# Mutating a minibinder against peroxisomal membrane protein 2

The target is peroxisomal membrane protein 2 from Glossina.

Target sequence: MSLSKPLYSLFGVYFEQLFSHPIRTKSITNSVLAASANYASQRIDGQKVVNQQSVVAYALFGLLFGGSVPHYFYQAIEWLFRHDFKYRKFVQFISERLVYTPIYQALCLYILSLFESNSHDIALKSAEKLYWPLLKANWQYFTFFVWLNVYYVPPMLREFFTTIVAFMWMTYIARKRRRFQENQAVNSKSKPN

Starting binder sequence: SLSEGEKEFVEINLSIQESLIELFEEAKKKSDDDGDGEKIKMLKKAVIILILSLNFFIIMILD

The two are predicted to dock like this:
């Protein structure tokens, strides 16, 4: 008995949910994606016992912010640039890169730390130390990927490619944040008083 | 030098790249029989982009 018929049915249900409830469906997708990226980062770091609190924090972030914040940003962008003009898409792209991404990155770094049960002071310190290096890395890697997506990726595959790139980025930041957190724990134990 | 987890990541990544190339070559062979060149050009672009992205993923993660 083939599994293809149940798979097509599930795929159809997913598309129906995506068209009917885009924020909810994207939020669930991004929750799973963020959790998976965190787990992958732990495997890359060689952790034998998965830190489930961290995985849940990433899942929660994806659920609360991963679908809703981008959705409302693109609504705002469409409204602000509702008139058709020659460079409309380029202006929307630059707005995402230079305005949206810096803000979302700051939100991500701060909120993820809070969801991992860190204090406000620790969350701010980690965000301050990691913000600029991670933003530079995002612009370095994601500007290239976004350029490929706009000019080279067939329109049919752009959302799929964006999802893959988001997973790659989330894996990257999960790994960098974990290294920062481990360095702080070592420094806390060895701090002179 | 690469940690054990980093080696596993690279191995999985390269295995995915190999599988993508195999899938493309299989689809191309089938398309040559059917003469559907436009779909193969689109698929070729998608595979090239995915391969490029997977290699940048290795560079980005191991950075």
């Amino acid at each position: 008995m083939s599994l293809s018929k149940p798979l097509y049915s599930l795929f159809g249900v997913y598309f129906e949910q995506l068209f009917s409830h885009p924020i909810r469906t994207k939020s669930i997708t991004n929750s799973v994606l963020a959790a998976s990226a965190n787990y992958a980062s732990q495997r890359i770091d060689g952790q034998k016992v998965v830190n489930q609190q961290s995985v849940v924090a990433y899942a929660l972030f994806g659920l609360l912010f991963g679908g809703s914040v981008p959705h409302y940003f693109y609504q705002a962008i469409e409204w602000l640039f509702r008139h058709d003009f020659k460079y409309r898409k380029f202006v929307q792209f630059i707005s995402e890169r230079l305005v949206y991404t810096p803000i979302y990155q700051a939100l991500c770094l701060y909120i993820l730390s809070l969801f991992e049960s860190n204090s406000h002071d620790i969350a701010l310190k980690s965000a301050e130390k990691l913000y600029w290096p991670l933003l530079k890395a995002n612009w370095q890697y994601f500007t290239f990927f976004v350029w490929l997506n706009v000019y080279y990726v067939p329109p049919m595959l752009r959302e799929f490619f964006t999802t893959i790139v988001a997973f790659m980025w989330m894996t990257y930041i999960a790994r960098k944040r974990r290294r920062f957190q481990e360095n702080q724990a070592v420094n806390s134990k060895s701090k002179p008083n | 030098s690469l940690s054990e987890g980093e080696k596993e990541f690279v191995e999985i990544n390269l295995s995915i790249q190999e599988s993508l190339i195999e899938l493309f070559e299989e689809a191309k062979k089938k398309s040559d029989d059917d003469g559907d060149g436009e779909k193969i050009k689109m698929l070729k672009k998608a595979v090239i982009i995915l391969i490029l992205s997977l290699n940048f993923f290795i560079i980005m993660i191991l950075d």

All structures and outcomes here are computed predictions, and none has been checked by experiment.

## Trial 1: S53V

Problem. Ser53, in the binder's second helix, becomes a hydrophobic valine. How does predicted binding respond?

Solution. It is essentially unchanged. Serine only grazes the target's Phe145, Phe161 and Met168, whereas valine rests against the last two. The closer fit brings no clear benefit, so Ser53 stays.

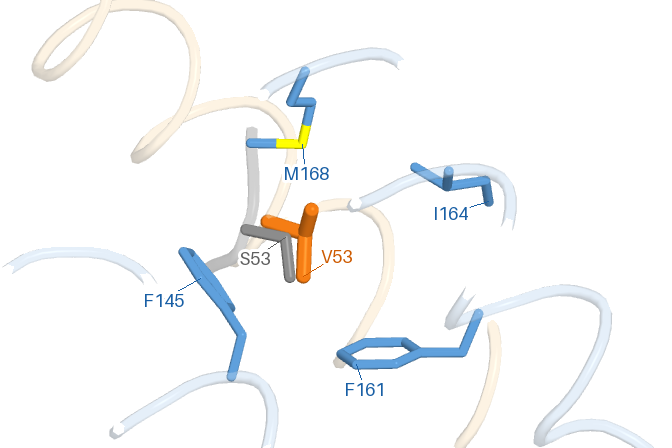
S53V beside target Phe145, Phe161, Ile164 and Met168, with the old side chain gray, the new one orange and target residues blue. Only one of the repeated predictions is pictured each time, with dashes for its possible hydrogen bonds; the text follows the consensus of the predictions, so the two can differ.

## Trial 2: F56V

Problem. What happens when the large ring of Phe56, in the binder's second helix, gives way to valine?

Solution. Predicted affinity rises. Valine keeps phenylalanine's contacts with the target's Phe144 and Phe145 and adds Tyr141, although binder Asp63 loses its hydrogen bond to that tyrosine. A compact, branched side chain may fit more easily among these three rings. F56V is carried forward.

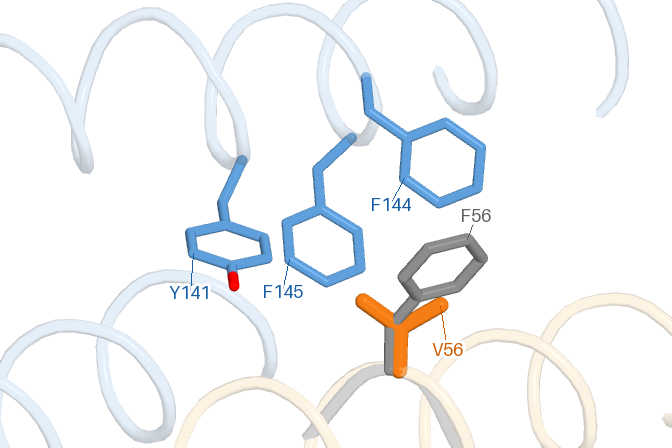
F56V with target Tyr141, Phe144 and Phe145.

## Trial 3: L14Y

Problem. Leu14, in the binder's first helix, becomes tyrosine. How does this compare with the best design so far?

Solution. The two score about the same. Neither side chain has a lasting contact with the target. The hydrogen bond from binder Asp63 to target Tyr141 returns without evident benefit, and the mutation is dropped.

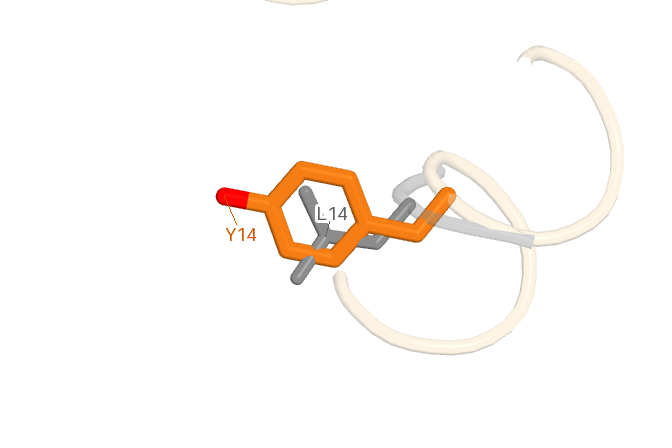
L14Y, with no target residue near enough to be drawn.

## Trial 4: E8D

Problem. Aspartate replaces Glu8 in the binder's first helix, keeping the charge on a shorter side chain. Does the length matter?

Solution. Computed binding holds level. Glu8 forms a salt bridge with target Arg43 that aspartate does not maintain, and binder Leu52 also loses touch with target Leu148. Neither contact appears essential. Glu8 is retained.

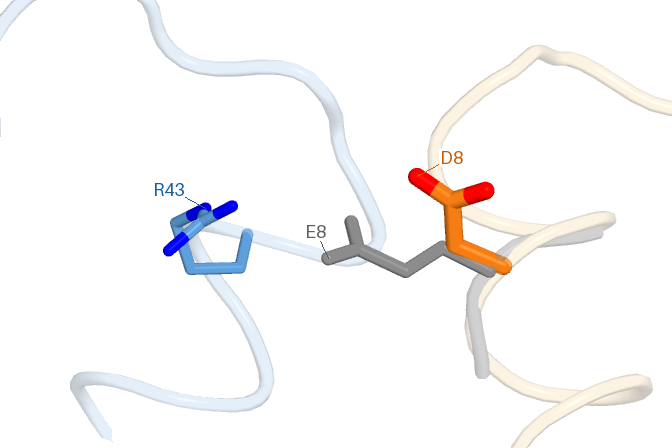
E8D and target Arg43.

## Trial 5: F9M and F57W

Problem. One phenylalanine in each binder helix changes, Phe9 to flexible methionine and Phe57 to bulkier tryptophan. What is the effect?

Solution. Predicted binding is reduced. Met9 lies against target Ile44, as Phe9 does, and Trp57 adds target Phe167 to the existing contacts with Met168 and Thr171. Elsewhere some contacts form and others vanish, including the packing of binder Glu6 against target Arg175 and of binder Ile61 against target Tyr172. The larger ring may disturb its neighbours, but either mutation could be responsible. Both are discarded.

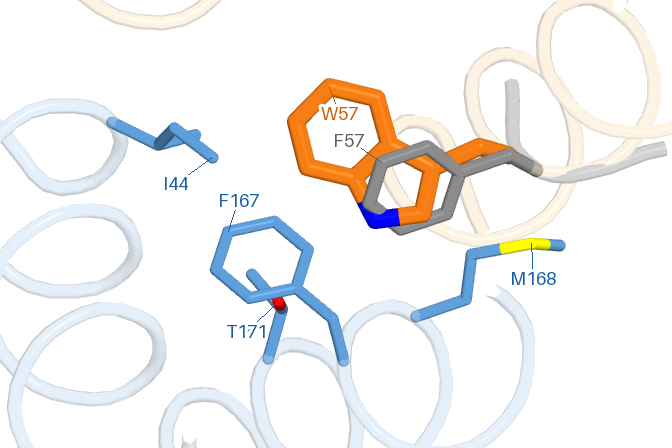
F57W among target Ile44, Phe167, Met168 and Thr171.

## Trial 6: I49V

Problem. What follows from trimming Ile49, in the binder's second helix, by one carbon to valine?

Solution. Predicted affinity hardly moves. Isoleucine meets the target's Tyr152, Val153 and Phe161, while valine keeps only Phe161. Binder Leu52 also parts from target Phe144 and Leu148. The full reach of isoleucine seems unnecessary, but with nothing gained, Ile49 stays.

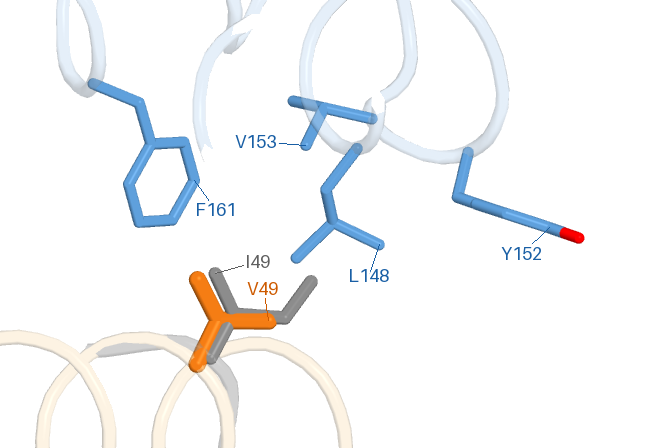
I49V with target Leu148, Tyr152, Val153 and Phe161.

## Trial 7: A46V, I49T and S53H

Problem. Along one face of the binder's second helix, Ala46 becomes valine, Ile49 threonine and Ser53 histidine. How does the combination fare?

Solution. It is a better predicted binder. Where Ala46 only brushes target Leu157, Val46 sits against Pro154, Leu157 and Phe161. Thr49 gives up target Tyr152 and Val153, keeps Phe161 and gains Leu148. His53 turns serine's glancing contacts with target Phe145, Leu148 and Phe161 into close packing, and binder Leu50 now reaches Phe161 too.

Larger residues on either side of a smaller one may follow the surface around target Phe161 more closely, though no single mutation can be credited. All three are carried forward.

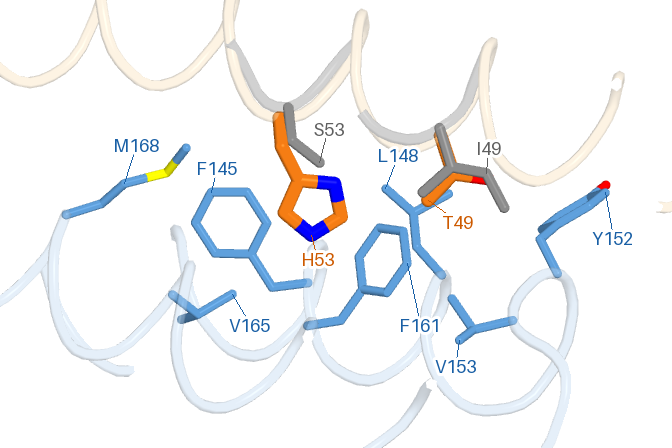
S53H and I49T with target Phe145, Leu148, Tyr152, Val153, Phe161, Val165 and Met168.

## Trial 8: L50R, F57L and L62Y

Problem. The binder's second helix takes arginine for Leu50, leucine for Phe57 and tyrosine for Leu62. What happens to predicted affinity?

Solution. It falls sharply. The variant cannot be placed reliably on the target, so its contacts are unknown. In the best design so far, Leu50 touches target Phe161, Phe57 lies against target Phe167, Met168 and Thr171, and Leu62 has no stable partner. Bringing a charge onto a hydrophobic surface and removing a well-packed ring are both plausible causes. None of the mutations is kept.

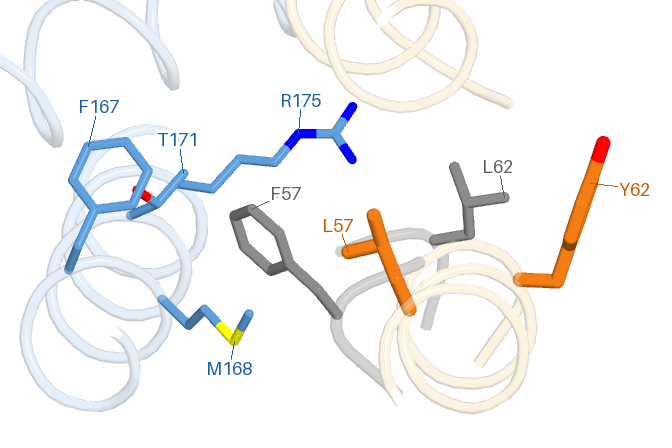
F57L and L62Y laid onto the earlier design's pose, near target Phe167, Met168, Thr171 and Arg175.

## Trial 9: E8R

Problem. Arginine replaces Glu8 in the binder's first helix. What does reversing the charge do?

Solution. Predicted binding is about unchanged. The salt bridge with target Arg43 gives way to two positive charges close together. As with E8D, this suggests that the pairing contributes little, perhaps because water screens the charges. Glu8 remains.

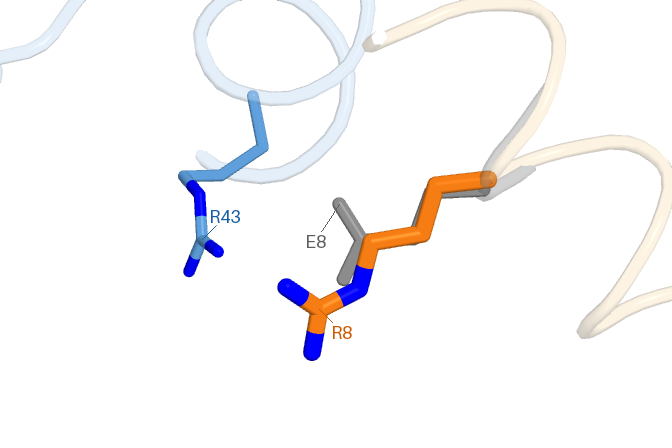
E8R next to target Arg43.

## Trial 10: M42F and K45F

Problem. Met42 and Lys45, early in the binder's second helix, both become phenylalanine. How does computed binding respond?

Solution. It goes up. Phe42 keeps methionine's contact with target Pro154 and adds Leu157, while Phe45 keeps lysine's contact with target Tyr152 and adds Val153. Binder Val46 loses its close packing, but binder Leu50, Leu52 and His53 gain target Phe160, Phe145 and Ile164, respectively.

The broad nonpolar rings probably suit this hydrophobic target loop and its flanks, though their separate shares are unknown. Both are carried forward.

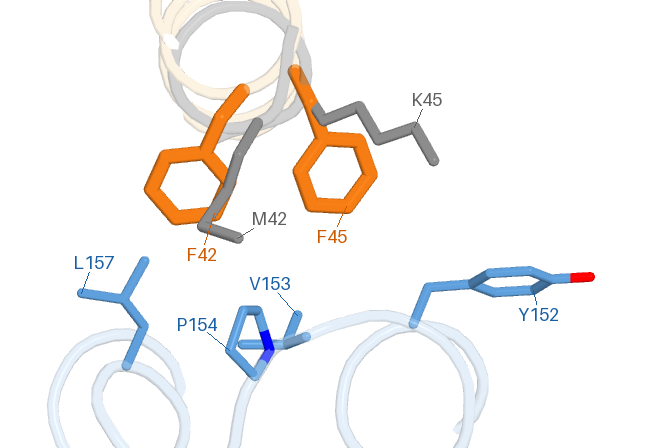
M42F and K45F with target Tyr152, Val153, Pro154 and Leu157.

## Trial 11: L23W, S31A and L52M

Problem. In the binder's first helix Leu23 becomes tryptophan and Ser31 alanine, and in its second Leu52 becomes methionine. What results?

Solution. The variant scores level with the best design so far. Unlike leucine, Trp23 reaches target Tyr8, with both packing and a hydrogen bond. Position 31 stays out of contact, and Met52 matches leucine against target Phe144 and Phe145. The contacts do not explain why the added interaction brings no gain. The mutations are set aside.

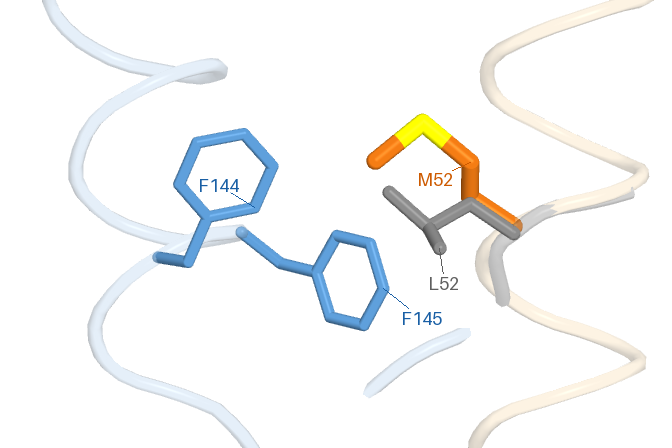
L52M beside target Phe144 and Phe145.

## Trial 12: E11K, S15A and D32E

Problem. The binder's first helix receives lysine for Glu11, alanine for Ser15 and glutamate for Asp32. Does predicted affinity shift?

Solution. It stays about the same. None of these positions engages the target consistently before or after, which probably explains why even a charge reversal is tolerated. The earlier residues stay.

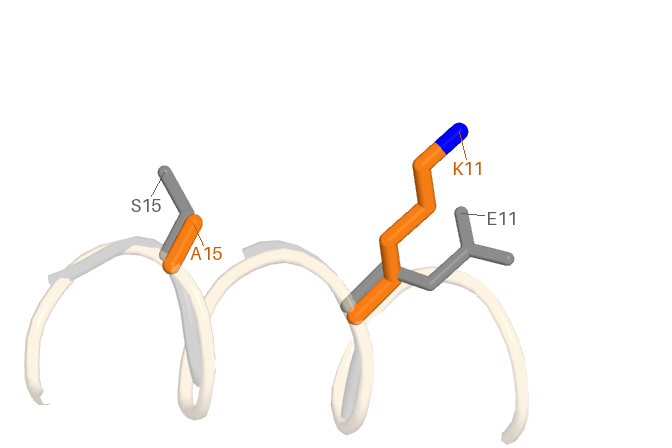
E11K and S15A, with no target residue close enough to show.

## Trial 13: L50M, H53F and L62M

Problem. In the binder's second helix, Leu50 and Leu62 become methionine and His53 becomes the more hydrophobic phenylalanine. How does this design compare?

Solution. It is a poorer predicted binder. Phe53 retains histidine's contacts with target Phe145, Phe161, Ile164 and Met168 and adds Val165. Met50 keeps target Phe160 but trades Phe161 for Ile164, and position 62 remains unengaged.

Farther away, binder Asp63 gains a backbone hydrogen bond to target Lys176, but binder Phe45 loses target Tyr152 and binder Ile61 loses target Thr171 and Tyr172. Changes in the middle of the helix may loosen packing toward both ends. None is adopted.

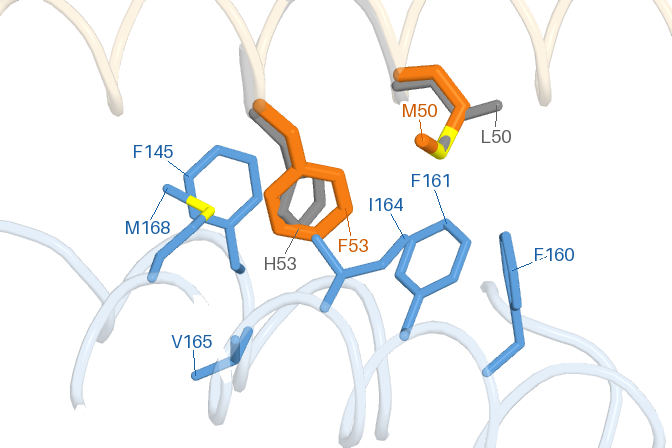
H53F and L50M with target Phe145, Phe160, Phe161, Ile164, Val165 and Met168.

## Trial 14: D34E, I48T and L52M

Problem. Asp34 in the binder's first helix becomes glutamate, while Ile48 and Leu52 in its second become threonine and methionine. What is the outcome?

Solution. Computed binding is much as before. Positions 34 and 48 have no persistent target contact in either form, and methionine again stands in for leucine against target Phe144 and Phe145. The best design so far is kept.

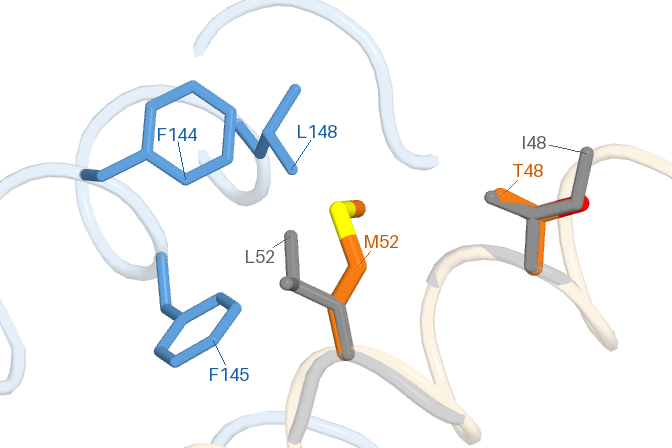
L52M and I48T near target Phe144, Phe145 and Leu148.

## Trial 15: F45Y, L52Y and M60L

Problem. Tyrosines replace Phe45 and Leu52, and leucine replaces Met60, all in the binder's second helix. How does the variant score?

Solution. It scores below the best design so far. Tyr45 only skims target Tyr152 and Val153, where phenylalanine packs closely. Tyr52 still meets target Phe144 and Phe145, and Leu60 still meets target Tyr141, Phe142, Met168 and Tyr172. However, binder Phe42, Val56 and Ile61 lose target Pro154, Tyr141 and Tyr172, respectively.

The added hydroxyls may suit these nonpolar patches poorly, or branched leucine may adapt less well than methionine. All three mutations are dropped.

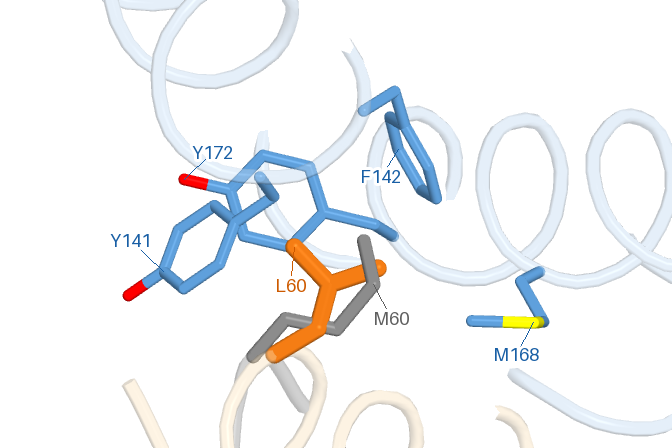
M60L among target Tyr141, Phe142, Met168 and Tyr172.

## Trial 16: V46I, I59K and D63N

Problem. In the binder's second helix Val46 becomes isoleucine and Ile59 lysine, and the terminal Asp63 becomes asparagine. What happens?

Solution. Predicted binding is effectively unchanged. Ile46 firms up valine's faint contacts with target Leu157 and Phe161, and either residue at 59 merely grazes target Tyr141. Asn63 preserves the hydrogen bond to Tyr141, which apparently needs no side-chain charge. The mutations are not retained.

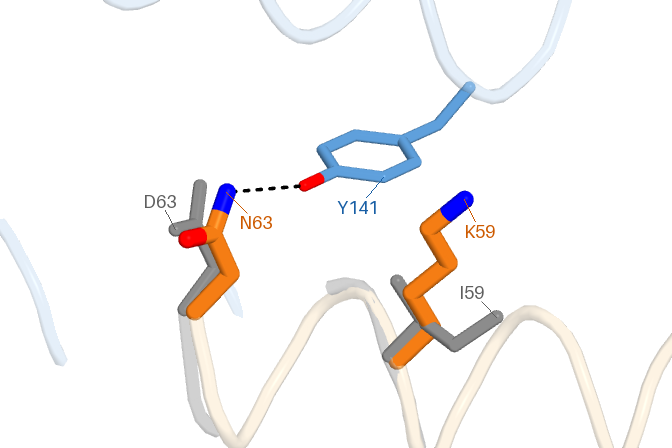
D63N and I59K beside target Tyr141.

## The design with M42F, K45F, A46V, I49T, S53H and F56V

The best design overall comes from trial 10 and includes the mutations of trials 2 and 7. Its predicted binding is greatly improved over the start, and its interface is modelled with confidence.

Final binder sequence: SLSEGEKEFVEINLSIQESLIELFEEAKKKSDDDGDGEKIKFLKFVVITLILHLNVFIIMILD

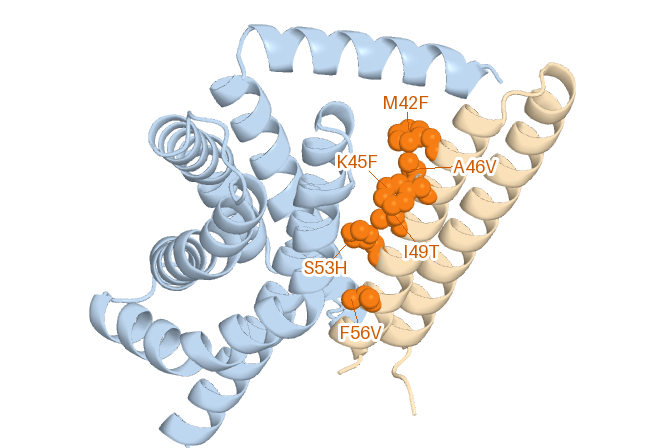
The final complex, with the target pale blue, the binder pale orange and side chains that differ from the start as orange spheres.

## What this target wants from a binder

The predictions favor a largely hydrophobic face on the binder's second helix. At one end, phenylalanines at binder positions 42 and 45 cover target Tyr152, Val153, Pro154 and Leu157. In the middle, compact Val46 and Thr49 are favored together with His53, whose ring joins Thr49 and Leu50 around target Phe161. Leucine or methionine at binder position 52 suits target Phe144 and Phe145, and valine is preferred to phenylalanine at 56. At the other end, the binder's nonpolar Phe57, Met60 and Ile61 cover the area around target Met168, Thr171 and Tyr172.

On the binder's first helix, Glu6 pairs with target Arg175 and Phe9 rests on target Ile44, though neither is tested alone. The charge at binder position 8 and the mutations tried at positions without target contact seem to matter little.

The predictions disfavor the combinations that put arginine at binder position 50 with leucine at 57, tryptophan at 57 with methionine at 9, phenylalanine at 53 with methionine at 50, or tyrosines at 45 and 52 with leucine at 60. These cautions apply to groups of mutations, but together they suggest preserving packing along the whole helix over adding a contact at one spot.